# Side-chain swaps in a nanobody designed against the DRBM domain of ribonuclease 3

Target, the DRBM domain of *Carboxydothermus hydrogenoformans* ribonuclease 3: DEKTTLQELLQKEKNNVLRYEILLEEGPPHQKIFTAGVIINDKLIATGRGKSKKEAEQEAAKKALELLKN

Starting binder, a 125-residue nanobody: QVQLVESGGGSVQAGGSLRLSCAASGYTSSISTMGWFRQAPGKEREGVAALQRTARLTYYADSVKGRFTVSLDNAKNTVYLQMNSLKPEDTALYYCAARTKVLKVSVDASAYDYWGQGTQVTVSA

Structure prediction before any mutation:
């Protein structure tokens, strides 16, 4: 998945610290939408949204991978 | 040290529009989130809208979605709240608040480090 792919890509490079953070939760408790951020070396790189924390994190990782290809 | 100054409040009839401004000064580079709160007489202060500057994430309370828009002018360190289709229940003292360094967006007033003095919005039927 995208989180695993991002982790493996960054492990090939020196001095990278990867983490995810849930930046925003919206909606009623049983219909929440989450926004997650990918943070690399304390810098927010990309965000993603999803109906679960895992889904949001995977979307954020996907967007981070797209940015790193360029 | 951050200072926040609100402006743009006033009286309008229901259905009208107002635009609030919040100018930030001081150590503004530390600000991660700008938020708008309001307090009506006899009620607790509530979060209305917030903008996280880094990712430009926006949050709106359900009661204002579709009617209010928060935006940011980074060059002026000023956040705006455009309020359309105003209702009498929007009447309140509106506060600008700032949160430093933390990327997570919060709707709790206790999470905000700096506060303006407030600007009154009054909506008559």
């Amino acid at each position: 998945d995208e989180k695993t792919t991002l982790q493996e890509l960054l492990q090939k490079e020196k001095n990278n610290v990867l983490r995810y953070e849930i930046l925003l939760e919206e909606g009623p408790p049983h219909q929440k939408i989450f926004t997650a951020g990918v943070i690399i070396n304390d810098k927010l790189i990309a965000t993603g949204r999803g109906k679960s924390k895992k889904e949001a994190e995977q979307e954020a990782a996907k967007k981070a991978l797209e940015l790193l290809k360029n | 040290q951050v200072q926040l100054v609100e402006s743009g409040g006033g009286s309008v009839q229901a259905g009208g529009s107002l635009r609030l401004s919040c100018a930030a000064s001081g150590y503004t580079s530390s600000i991660s989130t700008m938020g708008w709160f309001r307090q009506a007489p006899g009620k607790e202060r509530e979060g209305v809208a917030a903008l996280q500057r880094t990712a430009r994430l926006t949050y709106y309370a359900d009661s204002v979605k579709g009617r209010f828009t928060v935006s940011l002018d980074n060059a002026k360190n000023t956040v705006y709240l455009q309020m359309n289709s105003l209702k009498p229940e929007d009447t309140a003292l509106y506060y600008c608040a700032a949160r430093t360094k933390v990327l997570k967006v919060s709707v709790d007033a206790s999470a905000y480090d700096y506060w303006g003095q407030g600007t009154q919005v009054t909506v008559s039927a």

The site lies mainly on the target's β-strands, where nonpolar side chains sit among charged ones. From the binder's CDR2 loop, Thr54 rests against target Leu44, Leu57 against Leu23 and Thr35, and Tyr59 against Leu24. From CDR3, Leu103 meets target Ile39 and Lys104 meets Leu23, while Val105 touches Leu24 and forms a backbone-to-backbone hydrogen bond with Leu23.

All structures and all effects on binding are computed, not measured. Residues are numbered sequentially along each chain, without an antibody numbering scheme.

## Met34Val

The first round examines Met34Val, and predicted binding is essentially unaffected. Neither side chain at this CDR1 position keeps contact with the target, and the starting design is retained.

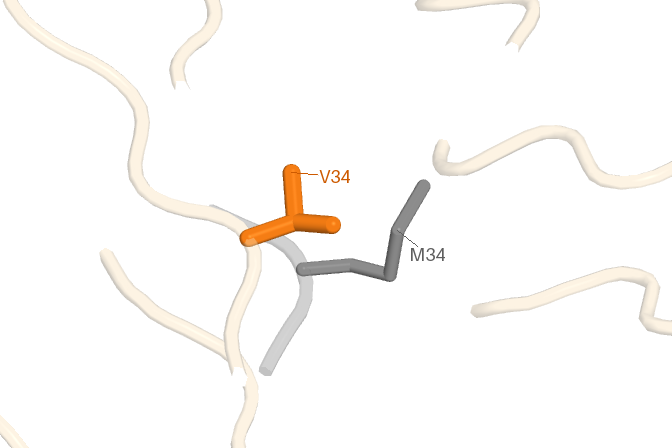
Met34Val is shown with the old side chain gray and the new one orange; target residues, blue in close-ups, are too distant to appear. Dashes in these pictures mark polar contacts in a single prediction; the discussion ignores those that don't recur across predictions.

## Gln52Phe

Modelling Gln52Phe suggests poorer binding. In CDR2, Gln52 only grazes target Leu23 and Leu44. A phenyl ring might seem to suit these leucines, but the variant cannot be placed reliably on the target. The ring may be too bulky, and the swap is dropped.

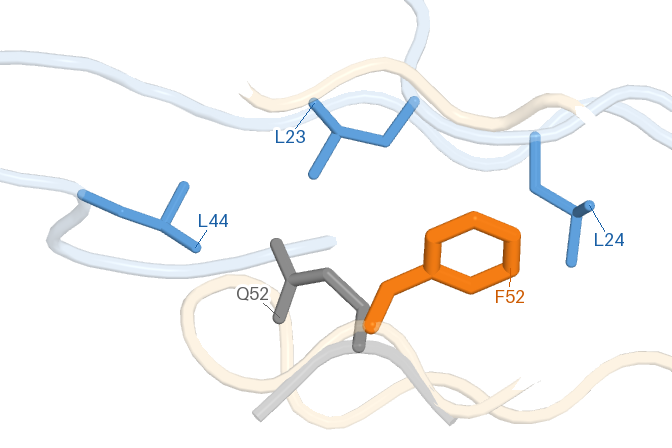
Gln52Phe is overlaid on the earlier pose beside target Leu23, Leu24 and Leu44.

## Leu57Pro + Thr58Lys + Tyr59Leu + Leu103Ile

Variant Leu57Pro + Thr58Lys + Tyr59Leu + Leu103Ile shows a loss in predicted affinity. It alters the binder's contacts with target Leu23, Thr35, Leu24 and Ile39 at once, and no dependable complex emerges. Proline could distort CDR2, although no single swap can be blamed.

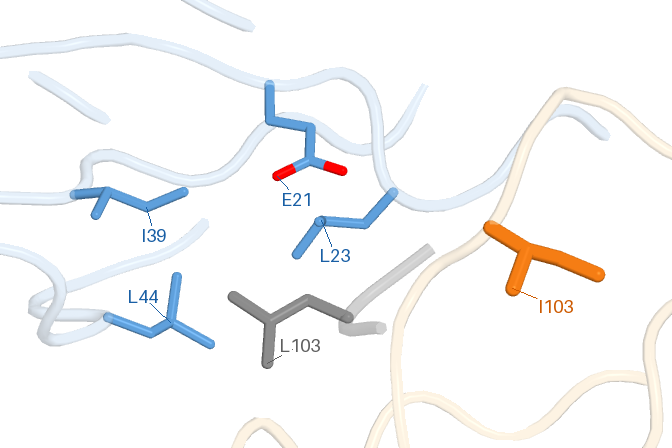
Leu103Ile is overlaid on the earlier pose with target Glu21, Leu23, Ile39 and Leu44.

## Lys104Pro

Set against the starting design, Lys104Pro is far superior in predicted binding. The lysine lies against target Leu23, whereas the proline settles against Glu21.

The effect spreads beyond this CDR3 position. Binder Val102 gains a backbone hydrogen bond to target Arg19 and packing against Ile39, and binder Gln52 closes on Leu44. Meanwhile, binder Tyr59 and Val105 lose their packing against Leu24, and Leu103 leaves Ile39. Proline restricts backbone rotation, so it plausibly favors a loop shape that presents residue 102 to the target. The swap is carried forward.

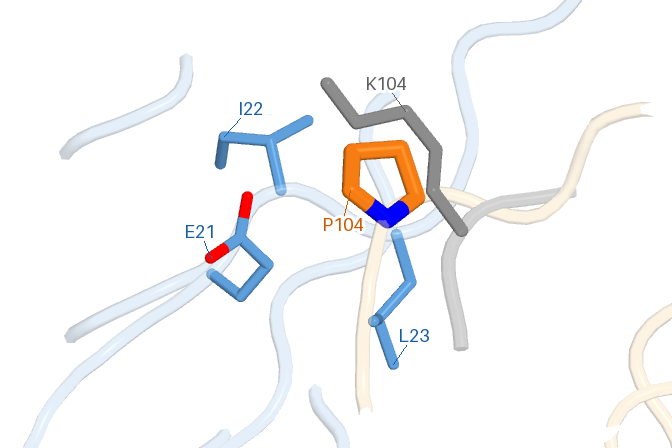
Lys104Pro is shown with target Glu21, Ile22 and Leu23.

## Arg53Leu + Val102Ile + Leu103Gly

Put simply, Arg53Leu + Val102Ile + Leu103Gly is expected to make the binder hold more tightly. Ile102 keeps valine's backbone hydrogen bond to target Arg19 and its packing against Ile39 and Leu44, and the longer side chain also reaches Lys43. Binder position 103 still only brushes Glu21 and Leu23, position 53 stays off the interface, and Gln52 loosens from Leu44.

Fuller packing by Ile102 is a reasonable explanation, though glycine could also ease the loop's turn. All three swaps are kept.

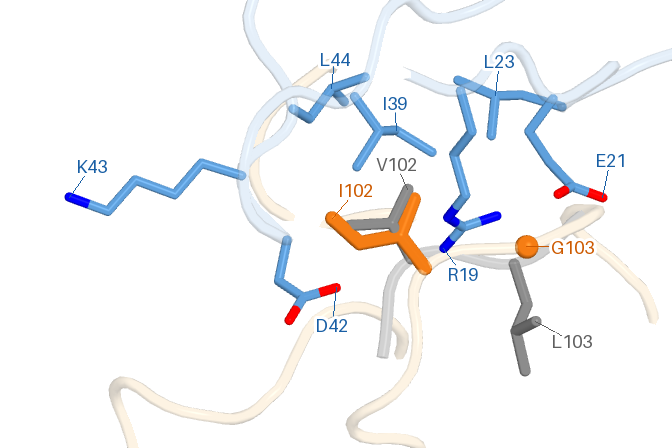
Val102Ile and Leu103Gly are shown with target Arg19, Glu21, Leu23, Ile39, Lys43 and Leu44.

## Ala55Gly + Tyr59Leu + Pro104Asp

Here Ala55Gly + Tyr59Leu + Pro104Asp is examined, and predicted binding is greatly diminished. Beforehand, Ala55 skims target Leu44 and Thr47, Tyr59 has no stable partner, and Pro104 rests on Glu21. The variant has no trustworthy pose. Aspartate would remove proline's constraint and bring a negative charge near Glu21, either of which may contribute.

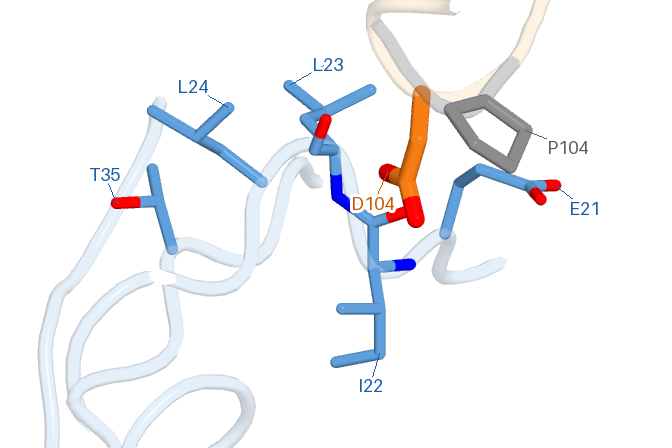
Pro104Asp is overlaid on the earlier pose near target Glu21, Ile22 and Leu23.

## Thr58Ser + Ile102Phe + Gly103Ser + Val105Met

Modelling Thr58Ser + Ile102Phe + Gly103Ser + Val105Met suggests much poorer binding. Thr58 and Gly103 make only glancing contacts, but Ile102 and Val105 each combine packing with a backbone hydrogen bond, Val105 now making both with target Leu23. Larger side chains might push the loop beyond hydrogen-bonding distance, but the variant's placement is too uncertain to confirm this.

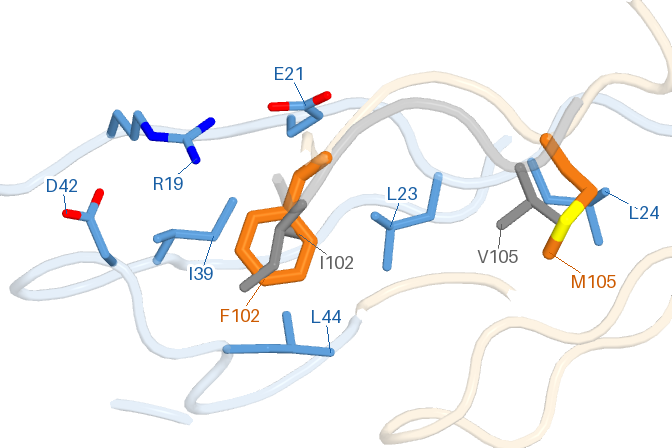
Ile102Phe and Val105Met are shown with target Arg19, Leu23, Leu24, Ile39 and Leu44.

## Thr58Glu + Lys101Tyr + Ser106Asn + Ser110Asp

Variant Thr58Glu + Lys101Tyr + Ser106Asn + Ser110Asp shows a gain in predicted affinity. In CDR3, Lys101 hardly reaches target Arg19, whereas Tyr101 lies against it and forms a hydrogen bond with it. Tyrosine suits arginine because it offers a flat ring and a hydroxyl group without lysine's repelling charge.

Binder position 58 still just grazes target Leu24, and positions 106 and 110 remain out of contact. Tyr101 is thus the likeliest contributor, although it is not tested alone. All four swaps enter the best design so far.

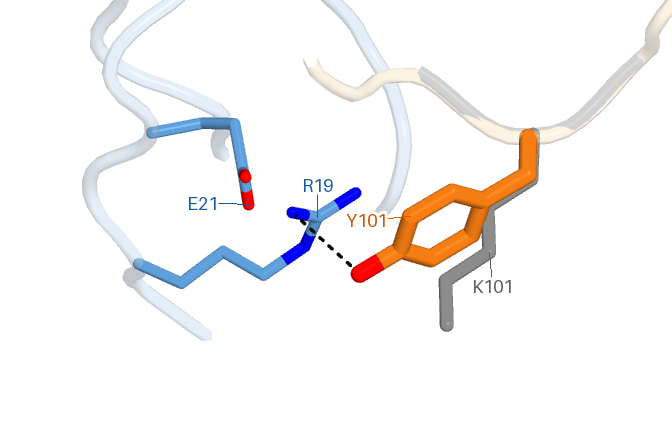
Lys101Tyr is shown with target Arg19 and Glu21.

## Gln52Phe + Leu57Met + Ile102Gln + Pro104Leu

Set against the best design so far, Gln52Phe + Leu57Met + Ile102Gln + Pro104Leu is far inferior in computed binding. No reliable arrangement is found. Glutamine would put a polar amide where Ile102 meets target Ile39 and Leu44, and leucine would free the backbone that Pro104 restrains. Gln52Phe is already unfavorable in the starting design, so several causes are possible.

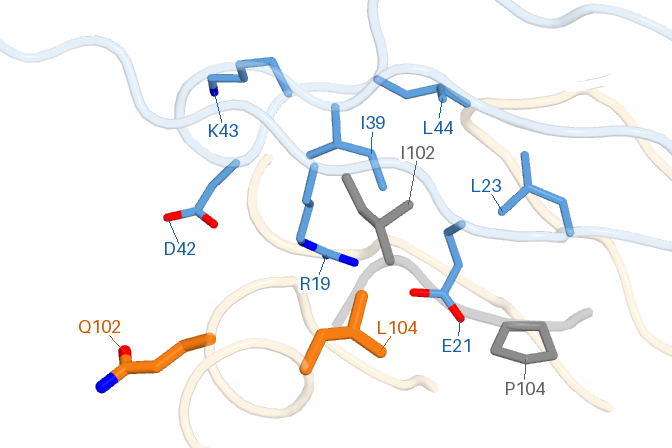
Ile102Gln and Pro104Leu are overlaid on the earlier pose with target Arg19, Glu21, Ile39 and Leu44.

## Gln52Leu + Ala55Ser + Tyr59Phe + Gly103Leu

In short, Gln52Leu + Ala55Ser + Tyr59Phe + Gly103Leu is predicted to loosen the binder's hold considerably. In the best design so far, Tyr59 again rests against target Leu24, while Gln52, Ala55 and Gly103 touch the target only lightly. The variant's pose is unresolved, and these contacts do not explain so large a loss. Leucine at 103 is also compatible with the earlier Lys104Pro design, so it cannot simply be assumed to clash.

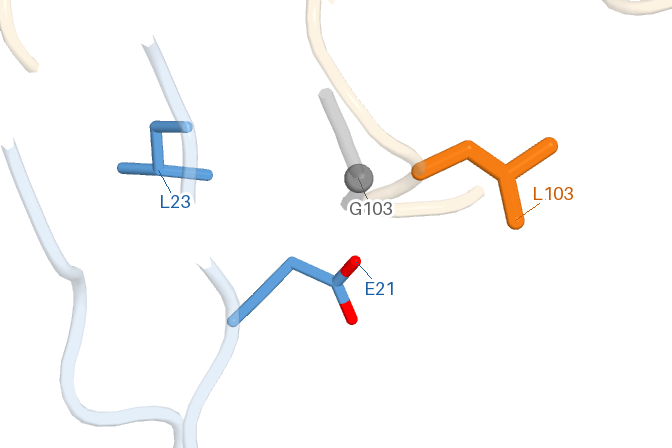
Gly103Leu is overlaid on the earlier pose beside target Glu21 and Leu23.

## Ser29Asp

This round examines Ser29Asp, which leaves predicted binding about the same. The CDR1 position has no lasting target contact before or after, so the added charge presumably finds no partner. The swap is not kept.

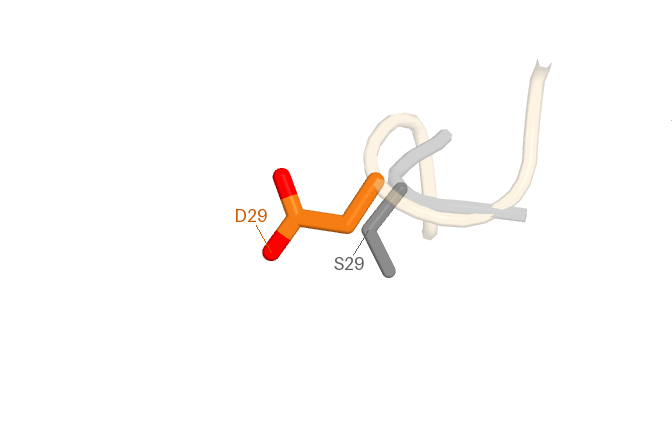
Ser29Asp is shown with no target residue close enough to draw.

## Gln52Ile + Thr54Gly + Leu57Arg + Tyr59Trp

Modelling Gln52Ile + Thr54Gly + Leu57Arg + Tyr59Trp points to much poorer binding. With no credible complex to inspect, the reasons must be inferred from the old CDR2 contacts. Glycine removes the side chain that meets target Leu44, arginine brings charge to the packing at Leu23 and Thr35, and tryptophan adds bulk beside Leu24.

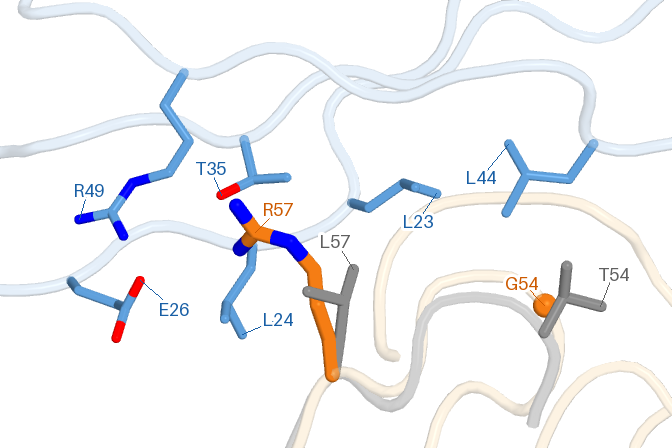
Leu57Arg and Thr54Gly are overlaid on the earlier pose with target Leu23, Leu24, Glu26, Thr35, Leu44 and Arg49.

## Leu53Lys + Tyr101Arg + Pro104Arg

Variant Leu53Lys + Tyr101Arg + Pro104Arg shows a loss in computed affinity. Tyrosine's hydrogen bond and packing with target Arg19 disappear, and Arg101 instead puts a like charge close to it. Arg104 trades proline's close fit on target Glu21 for faint contacts with Glu21, Ile22, Leu23 and Glu25, forming no salt bridge with either glutamate. Binder position 53 stays out of contact, so the CDR3 swaps probably account for the decline.

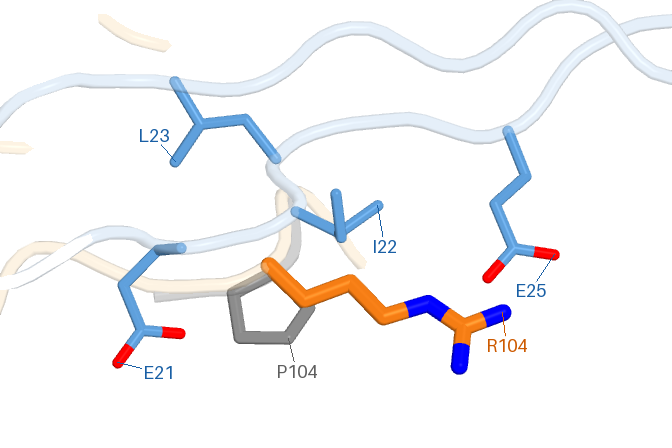
Pro104Arg is shown with target Glu21, Ile22, Leu23 and Glu25.

## Ser29Asp + Arg56Leu + Ala109Gln

Compared with the best design so far, Ser29Asp + Arg56Leu + Ala109Gln is practically indistinguishable in predicted binding. One swap falls in each CDR, yet none of the old or new residues steadily engages the target. The set is not adopted.

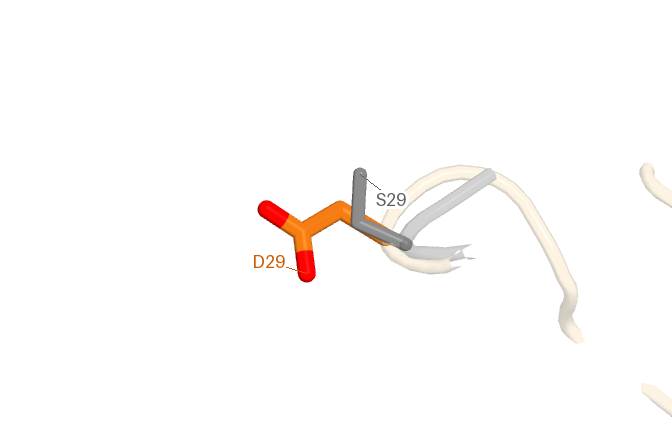
Ser29Asp is shown without any target residue in drawing range.

## Ala109Gln

With Ala109Gln alone, the binder is expected to hold much as before. Neither residue at this CDR3 position has a stable target partner, and alanine stays.

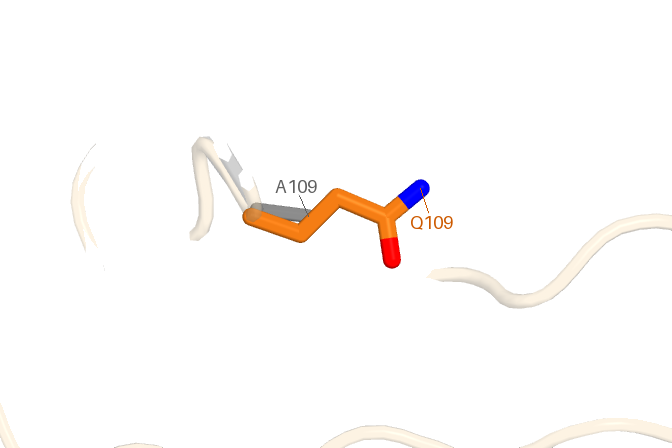
Ala109Gln is shown with the target too distant to appear.

## Arg56Leu

Here Arg56Leu is examined alone, and modelled binding is essentially unaffected. Although it neighbors binder Leu57, position 56 makes no persistent contact, whether charged or nonpolar. Arginine is retained.

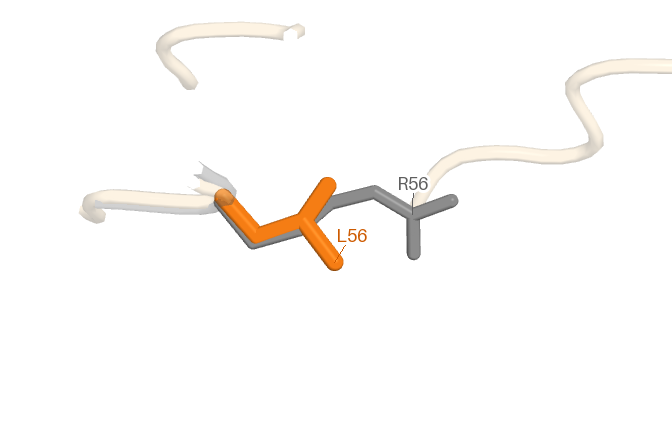
Arg56Leu is shown with no target residue near enough to include.

## Tyr59Gln

Modelling Tyr59Gln suggests roughly unchanged binding. Glutamine lies against target Leu24 as tyrosine does, which implies that this CDR2 contact does not require an aromatic ring. Tyrosine remains in place.

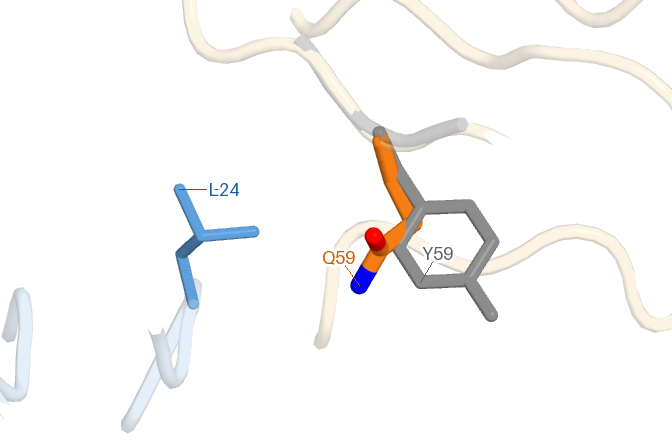
Tyr59Gln is shown beside target Leu24.

## Thr54Asn + Ala55Asp + Leu57Ser + Tyr101Pro

Variant Thr54Asn + Ala55Asp + Leu57Ser + Tyr101Pro shows a large loss in predicted affinity. Its position on the target cannot be established. The CDR2 swaps would bring more polar groups to target Leu44 and Leu23, while proline cannot reproduce the side-chain interactions of Tyr101 with target Arg19. Both loops may therefore lose their grip.

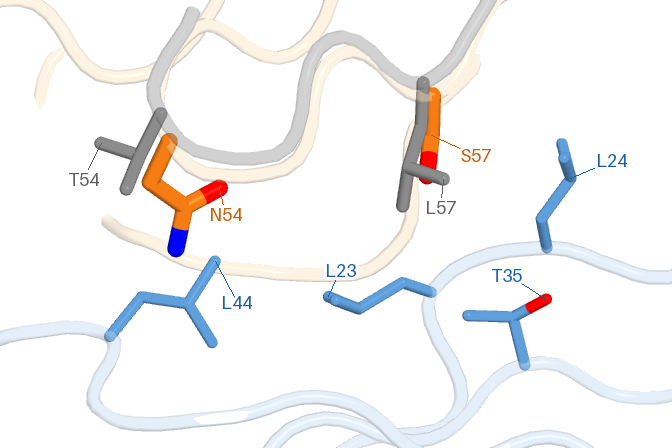
Leu57Ser and Thr54Asn are overlaid on the earlier pose with target Leu23, Leu24, Thr35 and Leu44.

## The resulting design

The best design overall is: QVQLVESGGGSVQAGGSLRLSCAASGYTSSISTMGWFRQAPGKEREGVAALQLTARLEYYADSVKGRFTVSLDNAKNTVYLQMNSLKPEDTALYYCAARTYIGPVNVDADAYDYWGQGTQVTVSA

It carries Arg53Leu + Thr58Glu + Lys101Tyr + Val102Ile + Leu103Gly + Lys104Pro + Ser106Asn + Ser110Asp. Its predicted binding is far better than that of the starting design, and its interface is modelled with moderate confidence.

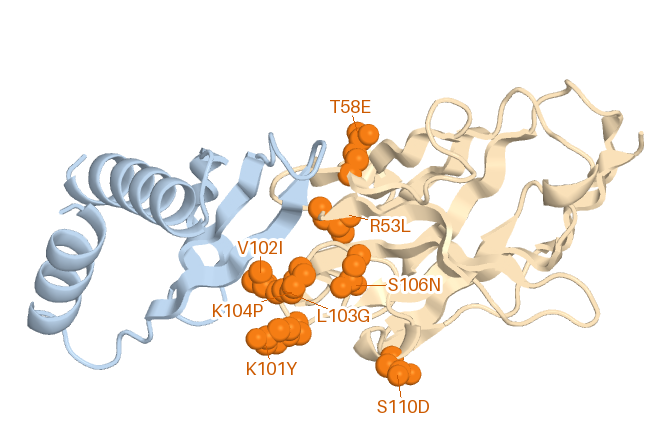
The whole complex is shown with the target pale blue, the binder pale orange and the side chains that differ from the start as orange spheres.

## What the predictions favor at this site

The predictions favor a CDR3 held against the target's strands by backbone hydrogen bonds, from binder Ile102 to target Arg19 and from binder Val105 to target Leu23. Proline at 104, against target Glu21, has the clearest support, since its benefit appears as a single swap. Grouped swaps support tyrosine at 101 for target Arg19, and a branched aliphatic residue at 102 for Ile39, Lys43 and Leu44.

In CDR2, the favored design keeps Thr54 on target Leu44 and Leu57 on Leu23 and Thr35. Binder position 59 accepts tyrosine or glutamine against Leu24, and the swaps tried at 29, 34, 56 and 109 make little difference.

Phenylalanine at binder position 52 is disfavored on its own. With less certainty, because the swaps come in groups, the predictions also argue against positive charge at 101, replacing Pro104, bulkier residues at 102 and 105, and polar or charged replacements for Leu57 and Ile102, which cover the target's nonpolar patch.